# Fitting a minibinder to a DUF86 domain-containing protein

The surface this binder covers, on a DUF86 domain-containing protein from the Terrabacteria group, runs from helices rich in basic side chains, across a patch of mixed polar and nonpolar residues, to a loop with an acidic end.

Target sequence: MDTRVIEARLRKLNAYVGKLKTYRNVTIDEYLGDEDLQSIVERRMQLAIQVCIDIGNYIIAHRRLEIPDEEENIFVVLGHHHIIPEELAERIKGMIRFRNILVRDYLEIDQTIVHNILTHSLQDFDEFARAIVVWMDCEG

Starting minibinder, 91 residues: SEKREEYKKRLEEIKKKFDELFAEMKRKGVDPKLIKLQEKWFNTNYERYKSALNDDEFVNDEDDIFTMFGFLDTLFPYFEEIFEKEIKKMQ

In silico complex, binder last:
């Protein structure tokens, strides 16, 4: 396996999550009142989630794992094969559903949910990155 | 960039190859429910990478281009292998 593909994606993930962390102390009132900030946070979350999907798809293909029946089940497959912890897989599964809302402009996004993720859930990205690094080290 | 245009050309070649592969799956009598699932998986990924090629924020440096070639060289050949195996089962 060429780990450089995954490592390049992990660098991007760290950059997107790092940007999001600069805003994690923003109050709900400040966030709801700032549409420019909302756009920045939404975009960086979309990009971070996309990186996780890309890494998951790459691993599934490289290890010839079962193709999930829905895209949101990518992380369930990774958890089933012990590439990431199963409990983390369940938390991240919701990120794909959230990402699909972010890319569709015709639905109103609940900004209180976005703020909650920004302030409480960014560590799930860190846990994912660590699990992938640990897995790559065990495979080498 | 020149590399981005090369990526676009390769992605369209992949699309053409898979359209022919799905047509062959239908001709050989592969289970229509399985064809629909595999088409959905292919199209979801194809559209993602096609959209990413037109998004300067997502594909904007050598690392992005490098990883896109890595995905094209790993993800879609795996899809092709799986789908061809289903065709062979019909023999």
């Amino acid at each position: 396996m060429d780990t450089r593909v995954i490592e390049a994606r992990l660098r991007k993930l760290n950059a997107y999550v790092g940007k999001l962390k600069t805003y994690r102390n923003v109050t709900i009132d400040e966030y709801l009142g700032d549409e420019d900030l909302q756009s920045i946070v939404e975009r960086r979350m979309q990009l971070a989630i996309q990186v996780c999907i890309d890494i998951g798809n790459y691993i599934i293909a490289h290890r010839r794992l079962e193709i999930p029946d829905e895209e949101e089940n990518i992380f369930v497959v990774l958890g089933h094969h012990h590439i990431i912890p199963e409990e983390l897989a369940e938390r991240i599964k919701g990120m794909i559903r959230f990402r699909n809302i972010l890319v569709r402009d015709y639905l109103e996004i609940d900004q209180t949910i976005v703020h909650n993720i920004l302030t409480h859930s960014l560590q799930d990205f860190d846990e994912f990155a660590r699990a992938i690094v640990v897995w790559m080290d065990c495979e080498g | 960039s020149e590399k981005r245009e090369e990526y676009k050309k390769r992605l369209e070649e992949i699309k053409k190859k898979f359209d022919e592969l799905f047509a062959e799956m239908k001709r050989k009598g592969v289970d229509p429910k399985l064809i629909k699932l595999q088409e959905k998986w292919f199209n979801t990924n194809y559209e993602r990478y096609k959209s990413a090629l037109n998004d300067d924020e997502f594909v904007n440096d050598e690392d992005d281009i490098f990883t896109m070639f890595g995905f094209l060289d790993t993800l879609f050949p795996y899809f092709e292998e799986i789908f061809e195996k289903e065709i062979k089962k019909m023999q």

All structures and binding outcomes here are computed predictions, not measurements. Each mutant carries substitutions in the binder and is compared with the running best, initially the starting design.

## The basic helices

D63E gives a large predicted gain and becomes the running best. Both side chains, on binder helix 4, rest against target Ala8 and form a salt bridge with target Arg11. Glutamate's extra methylene may ease that pairing, but the contacts alone do not explain the gain.

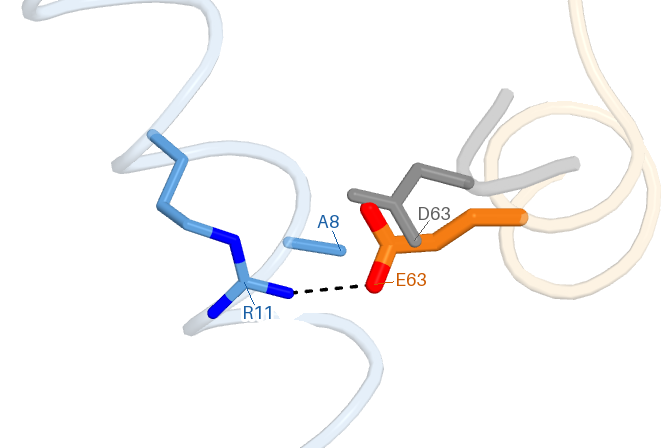
D63E beside target Ala8 and Arg11, with the old side chain gray, the new one orange and target residues blue. The close-ups each come from a single predicted structure, whose polar contacts are dashed; a bond that most other predictions lack is treated as absent in the text.

F58Q leaves predicted binding about level, so Phe58 stays. On helix 3, phenylalanine lies against target Arg9, Leu47 and Gln50, while glutamine keeps only Leu47. The ring's wider coverage appears dispensable.

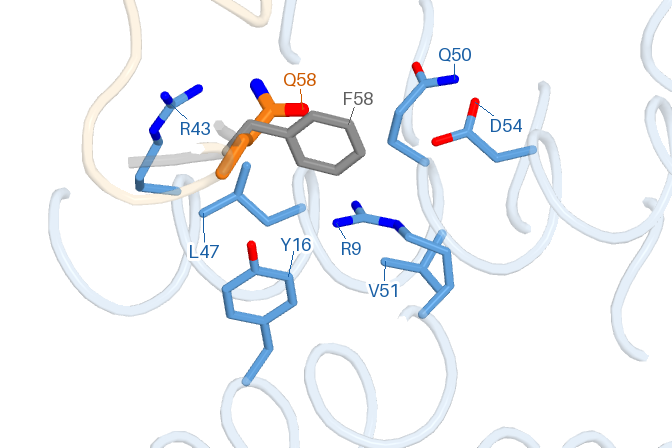
F58Q near target Arg9, Leu47 and Gln50.

K40H/E57Q brings a large predicted loss. On helix 2, His40 gives up lysine's salt bridge to target Glu70. On helix 3, Gln57 exchanges a salt bridge to target Arg43 for a hydrogen bond to neighboring Arg44. Either missing charge pair could contribute.

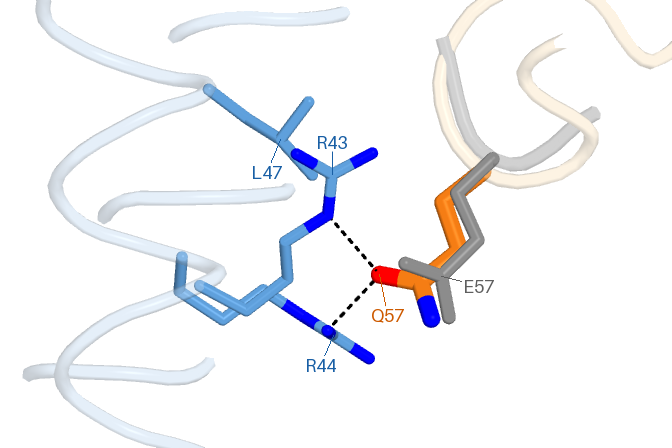
E57Q near target Arg43, Arg44 and Leu47.

## The central patch and adjoining loop

With R48Y, the result is a large predicted loss. Arg48, on binder helix 2, pairs with target Glu71, although it sits near the like charge of target Arg99. Tyrosine instead leans on target Gln50 and Asp54 and hydrogen-bonds to the latter, apparently a poor exchange in this setting.

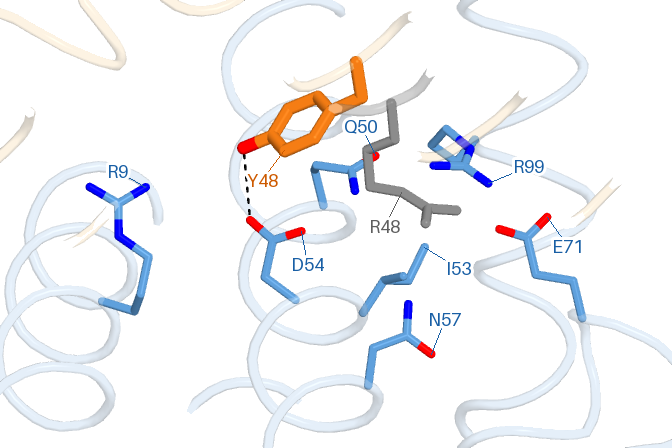
R48Y among target Gln50, Asp54, Glu71 and Arg99.

R48K/Y78T also produces a large predicted loss. The binder shifts, and its Lys48 pairs with target Asp54 in place of Glu71. On helix 4, Thr78 keeps contact with target Ala61 but lacks tyrosine's reach to target Ile67 and its hydrogen bonds to the backbone of target Arg64 and Leu65. The two effects cannot be separated.

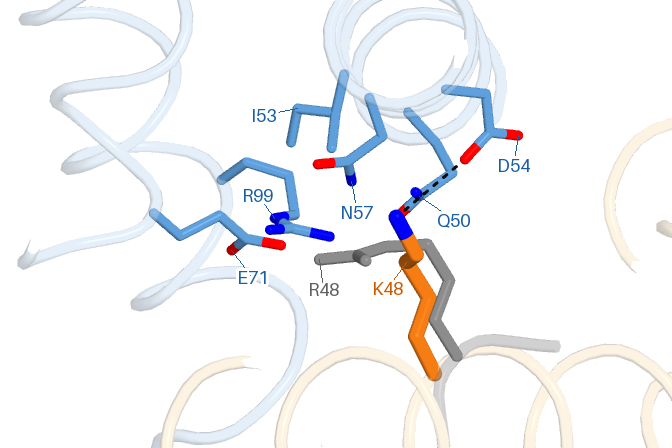
R48K near target Gln50, Asp54 and Glu71.

For R48E/E57A, the predicted loss is again large. Binder Glu48 turns the repulsion from target Arg99 into a salt bridge, but binder Ala57 loses the links to target Arg43 and Tyr16, and the binder moves. One new charge pair seems insufficient to offset the wider disruption.

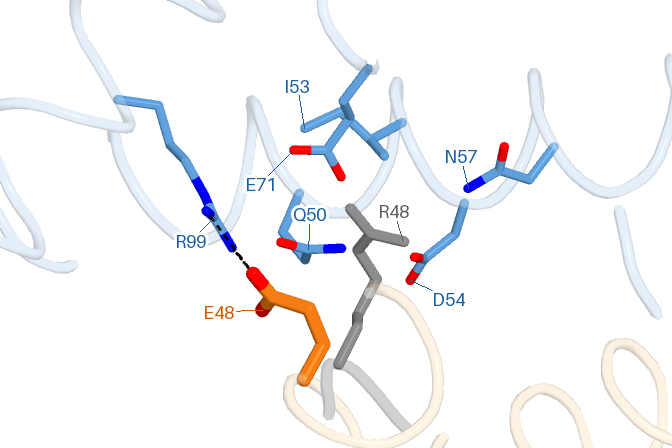
R48E near target Glu71 and Arg99.

L37Y/W41K, both on helix 2, yields a predicted loss. Tyr37 meets target Asp69 as leucine does. Lys41 still touches target Ile67, but the backbone hydrogen bond moves there from target Pro68. A flexible, charged chain may replace tryptophan's broad ring poorly, though neither substitution is tested alone.

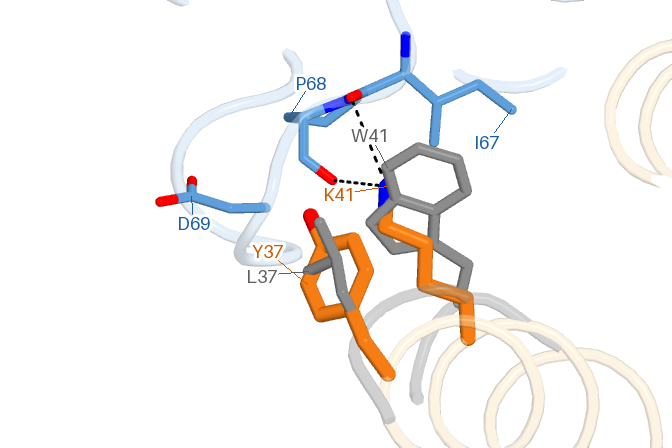
L37Y/W41K beside target Ile67, Pro68 and Asp69.

Q38M/R48Y delivers a predicted gain, and both substitutions join D63E in the running best. Binder Met38 grazes target Ile67, where glutamine has no steady contact, and binder Tyr48 trades the bridge to target Glu71 for packing against Gln50. The binder shifts: its Leu37 reaches target Ile67, and its Trp41 gains target Ile60 and a hydrogen bond to target Asn57.

Since R48Y alone is a large predicted loss, Met38 makes the difference when Tyr48 is present, perhaps by favoring this new seating of helix 2. Whether it would help alone is unknown.

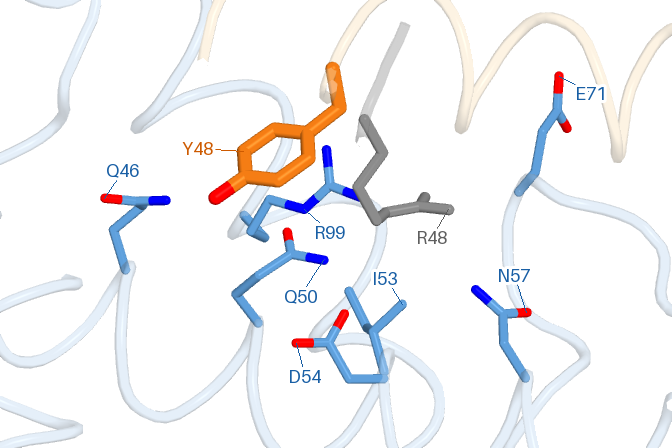
R48Y near target Gln50, Ile53, Asp54 and Asn57.

## Around the loop and away from the interface

E20D makes no appreciable predicted difference and is set aside. On binder helix 1, neither acid has a steady target contact, so shortening the side chain has little to disturb.

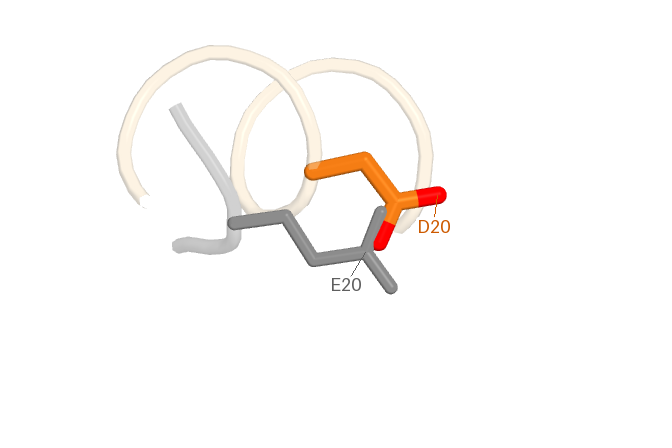
E20D, with no target residue close enough to draw.

Predicted binding holds steady with Y78W, and Tyr78 remains. Tryptophan spreads over target Ile60, Ala61 and Arg64 through Ile67, but forfeits tyrosine's hydrogen bonds to the loop backbone. Broader packing may roughly repay the lost polar contacts.

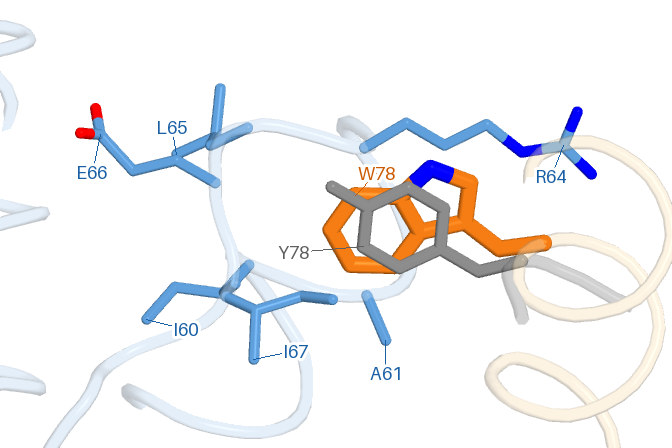
Y78W beside target Ile60, Ala61, Arg64, Leu65 and Ile67.

L34E causes a large predicted loss. Leucine on helix 2 only brushes target Ile67, and glutamate makes no steady contact. Yet binder Leu37 also loses target Ile67, and binder Trp41 loses its packing on target Ile60 and its hydrogen bond to target Asn57. A charge at this nonpolar edge probably unsettles its neighbors.

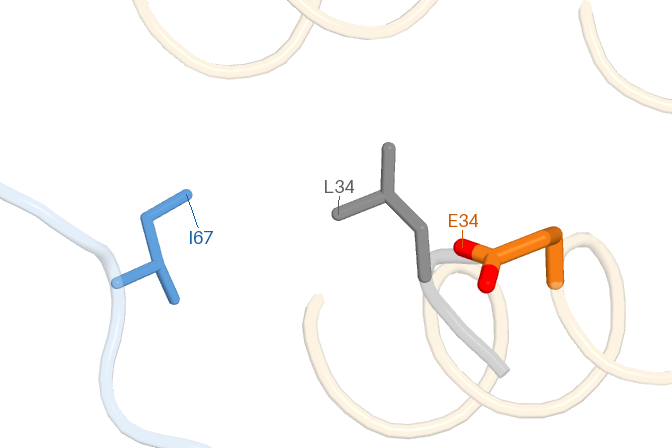
L34E beside target Ile67.

K16Q/P77E is neutral in the predictions and is not kept. Binder position 16, on helix 1, has no steady target contact either way, and position 77, on helix 4, only skims target Arg64 before and after.

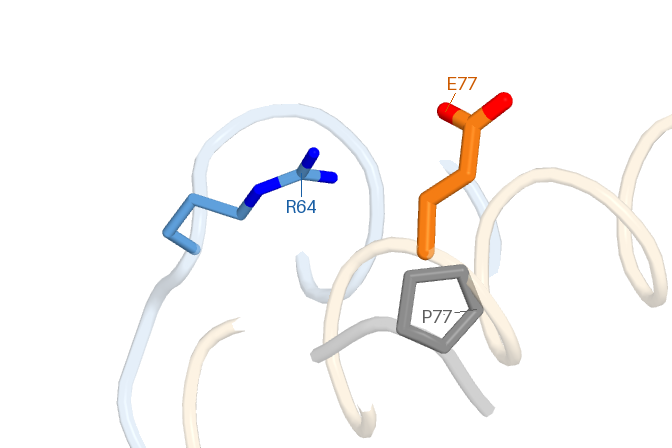
P77E beside target Arg64.

## Along binder helices 2 and 4

Y49R/L75R results in a predicted loss. Binder Arg49 turns a faint contact with target Asp54 into a salt bridge, while binder Arg75 replaces leucine's packing on target Ala61 with glancing contacts. Placing a charge against that nonpolar spot may cost more than the bridge returns, but neither substitution is isolated.

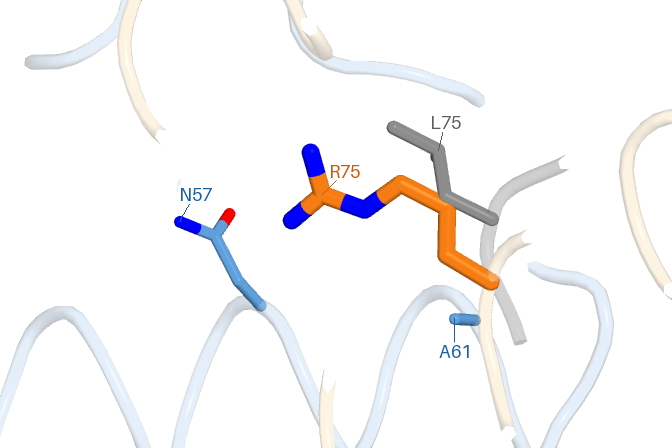
L75R near target Asn57 and Ala61.

Neither a predicted gain nor a loss follows from L37M/D64Y, and the running best stands. Binder Met37 preserves leucine's contacts with target Ile67 and Asp69. Binder Tyr64 drops the salt bridges to target Arg9 and Lys12, which may be dispensable or offset by new packing elsewhere.

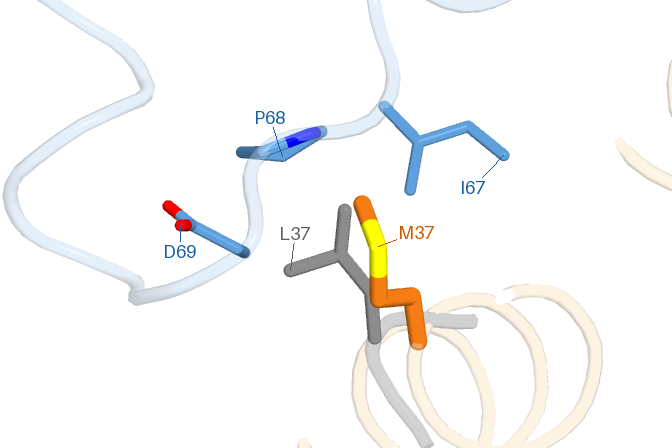
L37M beside target Ile67, Pro68 and Asp69.

K40R/F66Y comes out about even in predicted binding and is not carried forward. Binder Arg40 firms a marginal contact with target Glu70 into a salt bridge. Binder Tyr66 keeps target Val5 and adds hydrogen bonds to target Asp2 and Arg4. Competition from water may limit what these polar additions are worth.

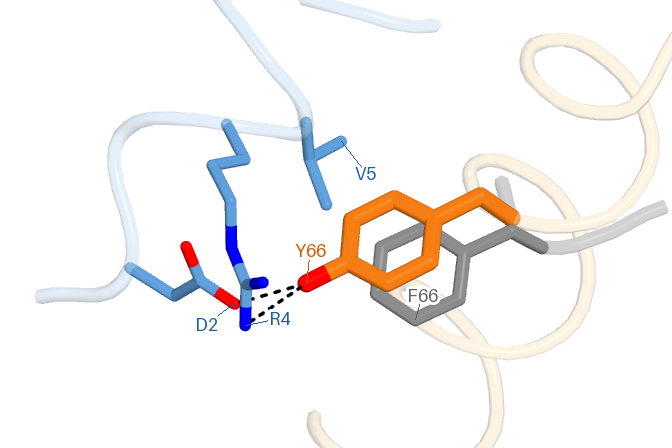
F66Y near target Asp2, Arg4 and Val5.

K40L leaves the prediction essentially unchanged, so Lys40 stays. A light touch on target Glu70 gives way to one on target Asp69. Lysine has no steady salt bridge in this running best, which may explain why its charge can go.

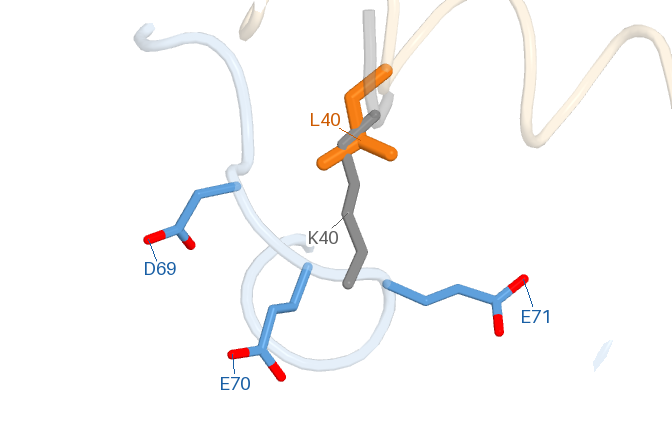
K40L near target Asp69, Glu70 and Glu71.

D61Q/T67W shows no clear predicted change and is not adopted. Gln61, in a binder loop, loses the salt bridge to target Lys12. On helix 4, Trp67 gives up threonine's hydrogen bond to target Arg9 but adds packing on target Val5, Ile55 and Tyr58. Binder Glu63 also switches from target Arg11 to Arg9, and these changes may cancel.

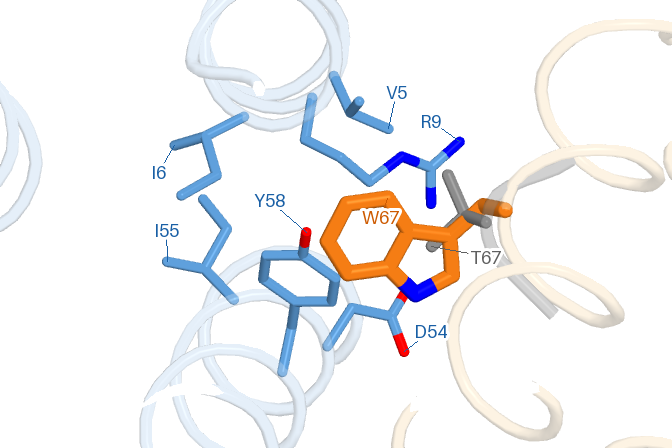
T67W among target Val5, Arg9, Asp54, Ile55 and Tyr58.

## The whole interface

The best design overall carries Q38M/R48Y/D63E, with a large predicted gain over the start and a confidently modelled interface.

Final sequence: SEKREEYKKRLEEIKKKFDELFAEMKRKGVDPKLIKLMEKWFNTNYEYYKSALNDDEFVNDEEDIFTMFGFLDTLFPYFEEIFEKEIKKMQ

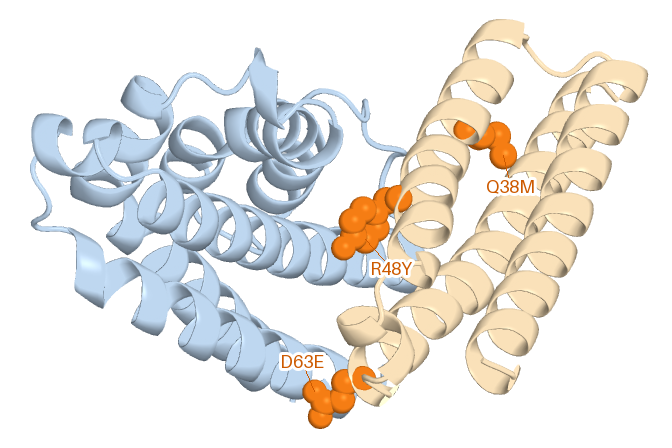
The final complex, with the target pale blue, the binder pale orange and side chains that differ from the start as orange spheres.

Against the target's basic helices, the predictions favor acidic binder side chains, most clearly glutamate over aspartate at position 63, facing target Arg11. Binder Asp55 and Glu57 pair with target Arg43, while binder Asp61 and Asp64 appear more replaceable.

Around target Ile60, Ala61 and Ile67, they favor nonpolar and aromatic groups: binder Leu34, leucine or methionine at 37, Trp41 and Leu75, with Met38 accompanying Tyr48. Binder Phe71, Thr74 and Ile82 complete this packing but are untested. Position 78 suits a large ring, either tyrosine or tryptophan.

The predictions argue against an acid at binder position 34 and against Tyr48 without Met38. Less certainly, because the evidence comes from paired substitutions, they disfavor positive charges at 41 or 75, a small side chain at 78 and removal of the acid at 57. Extra polar contacts from positions 40 and 66 bring no predicted gain.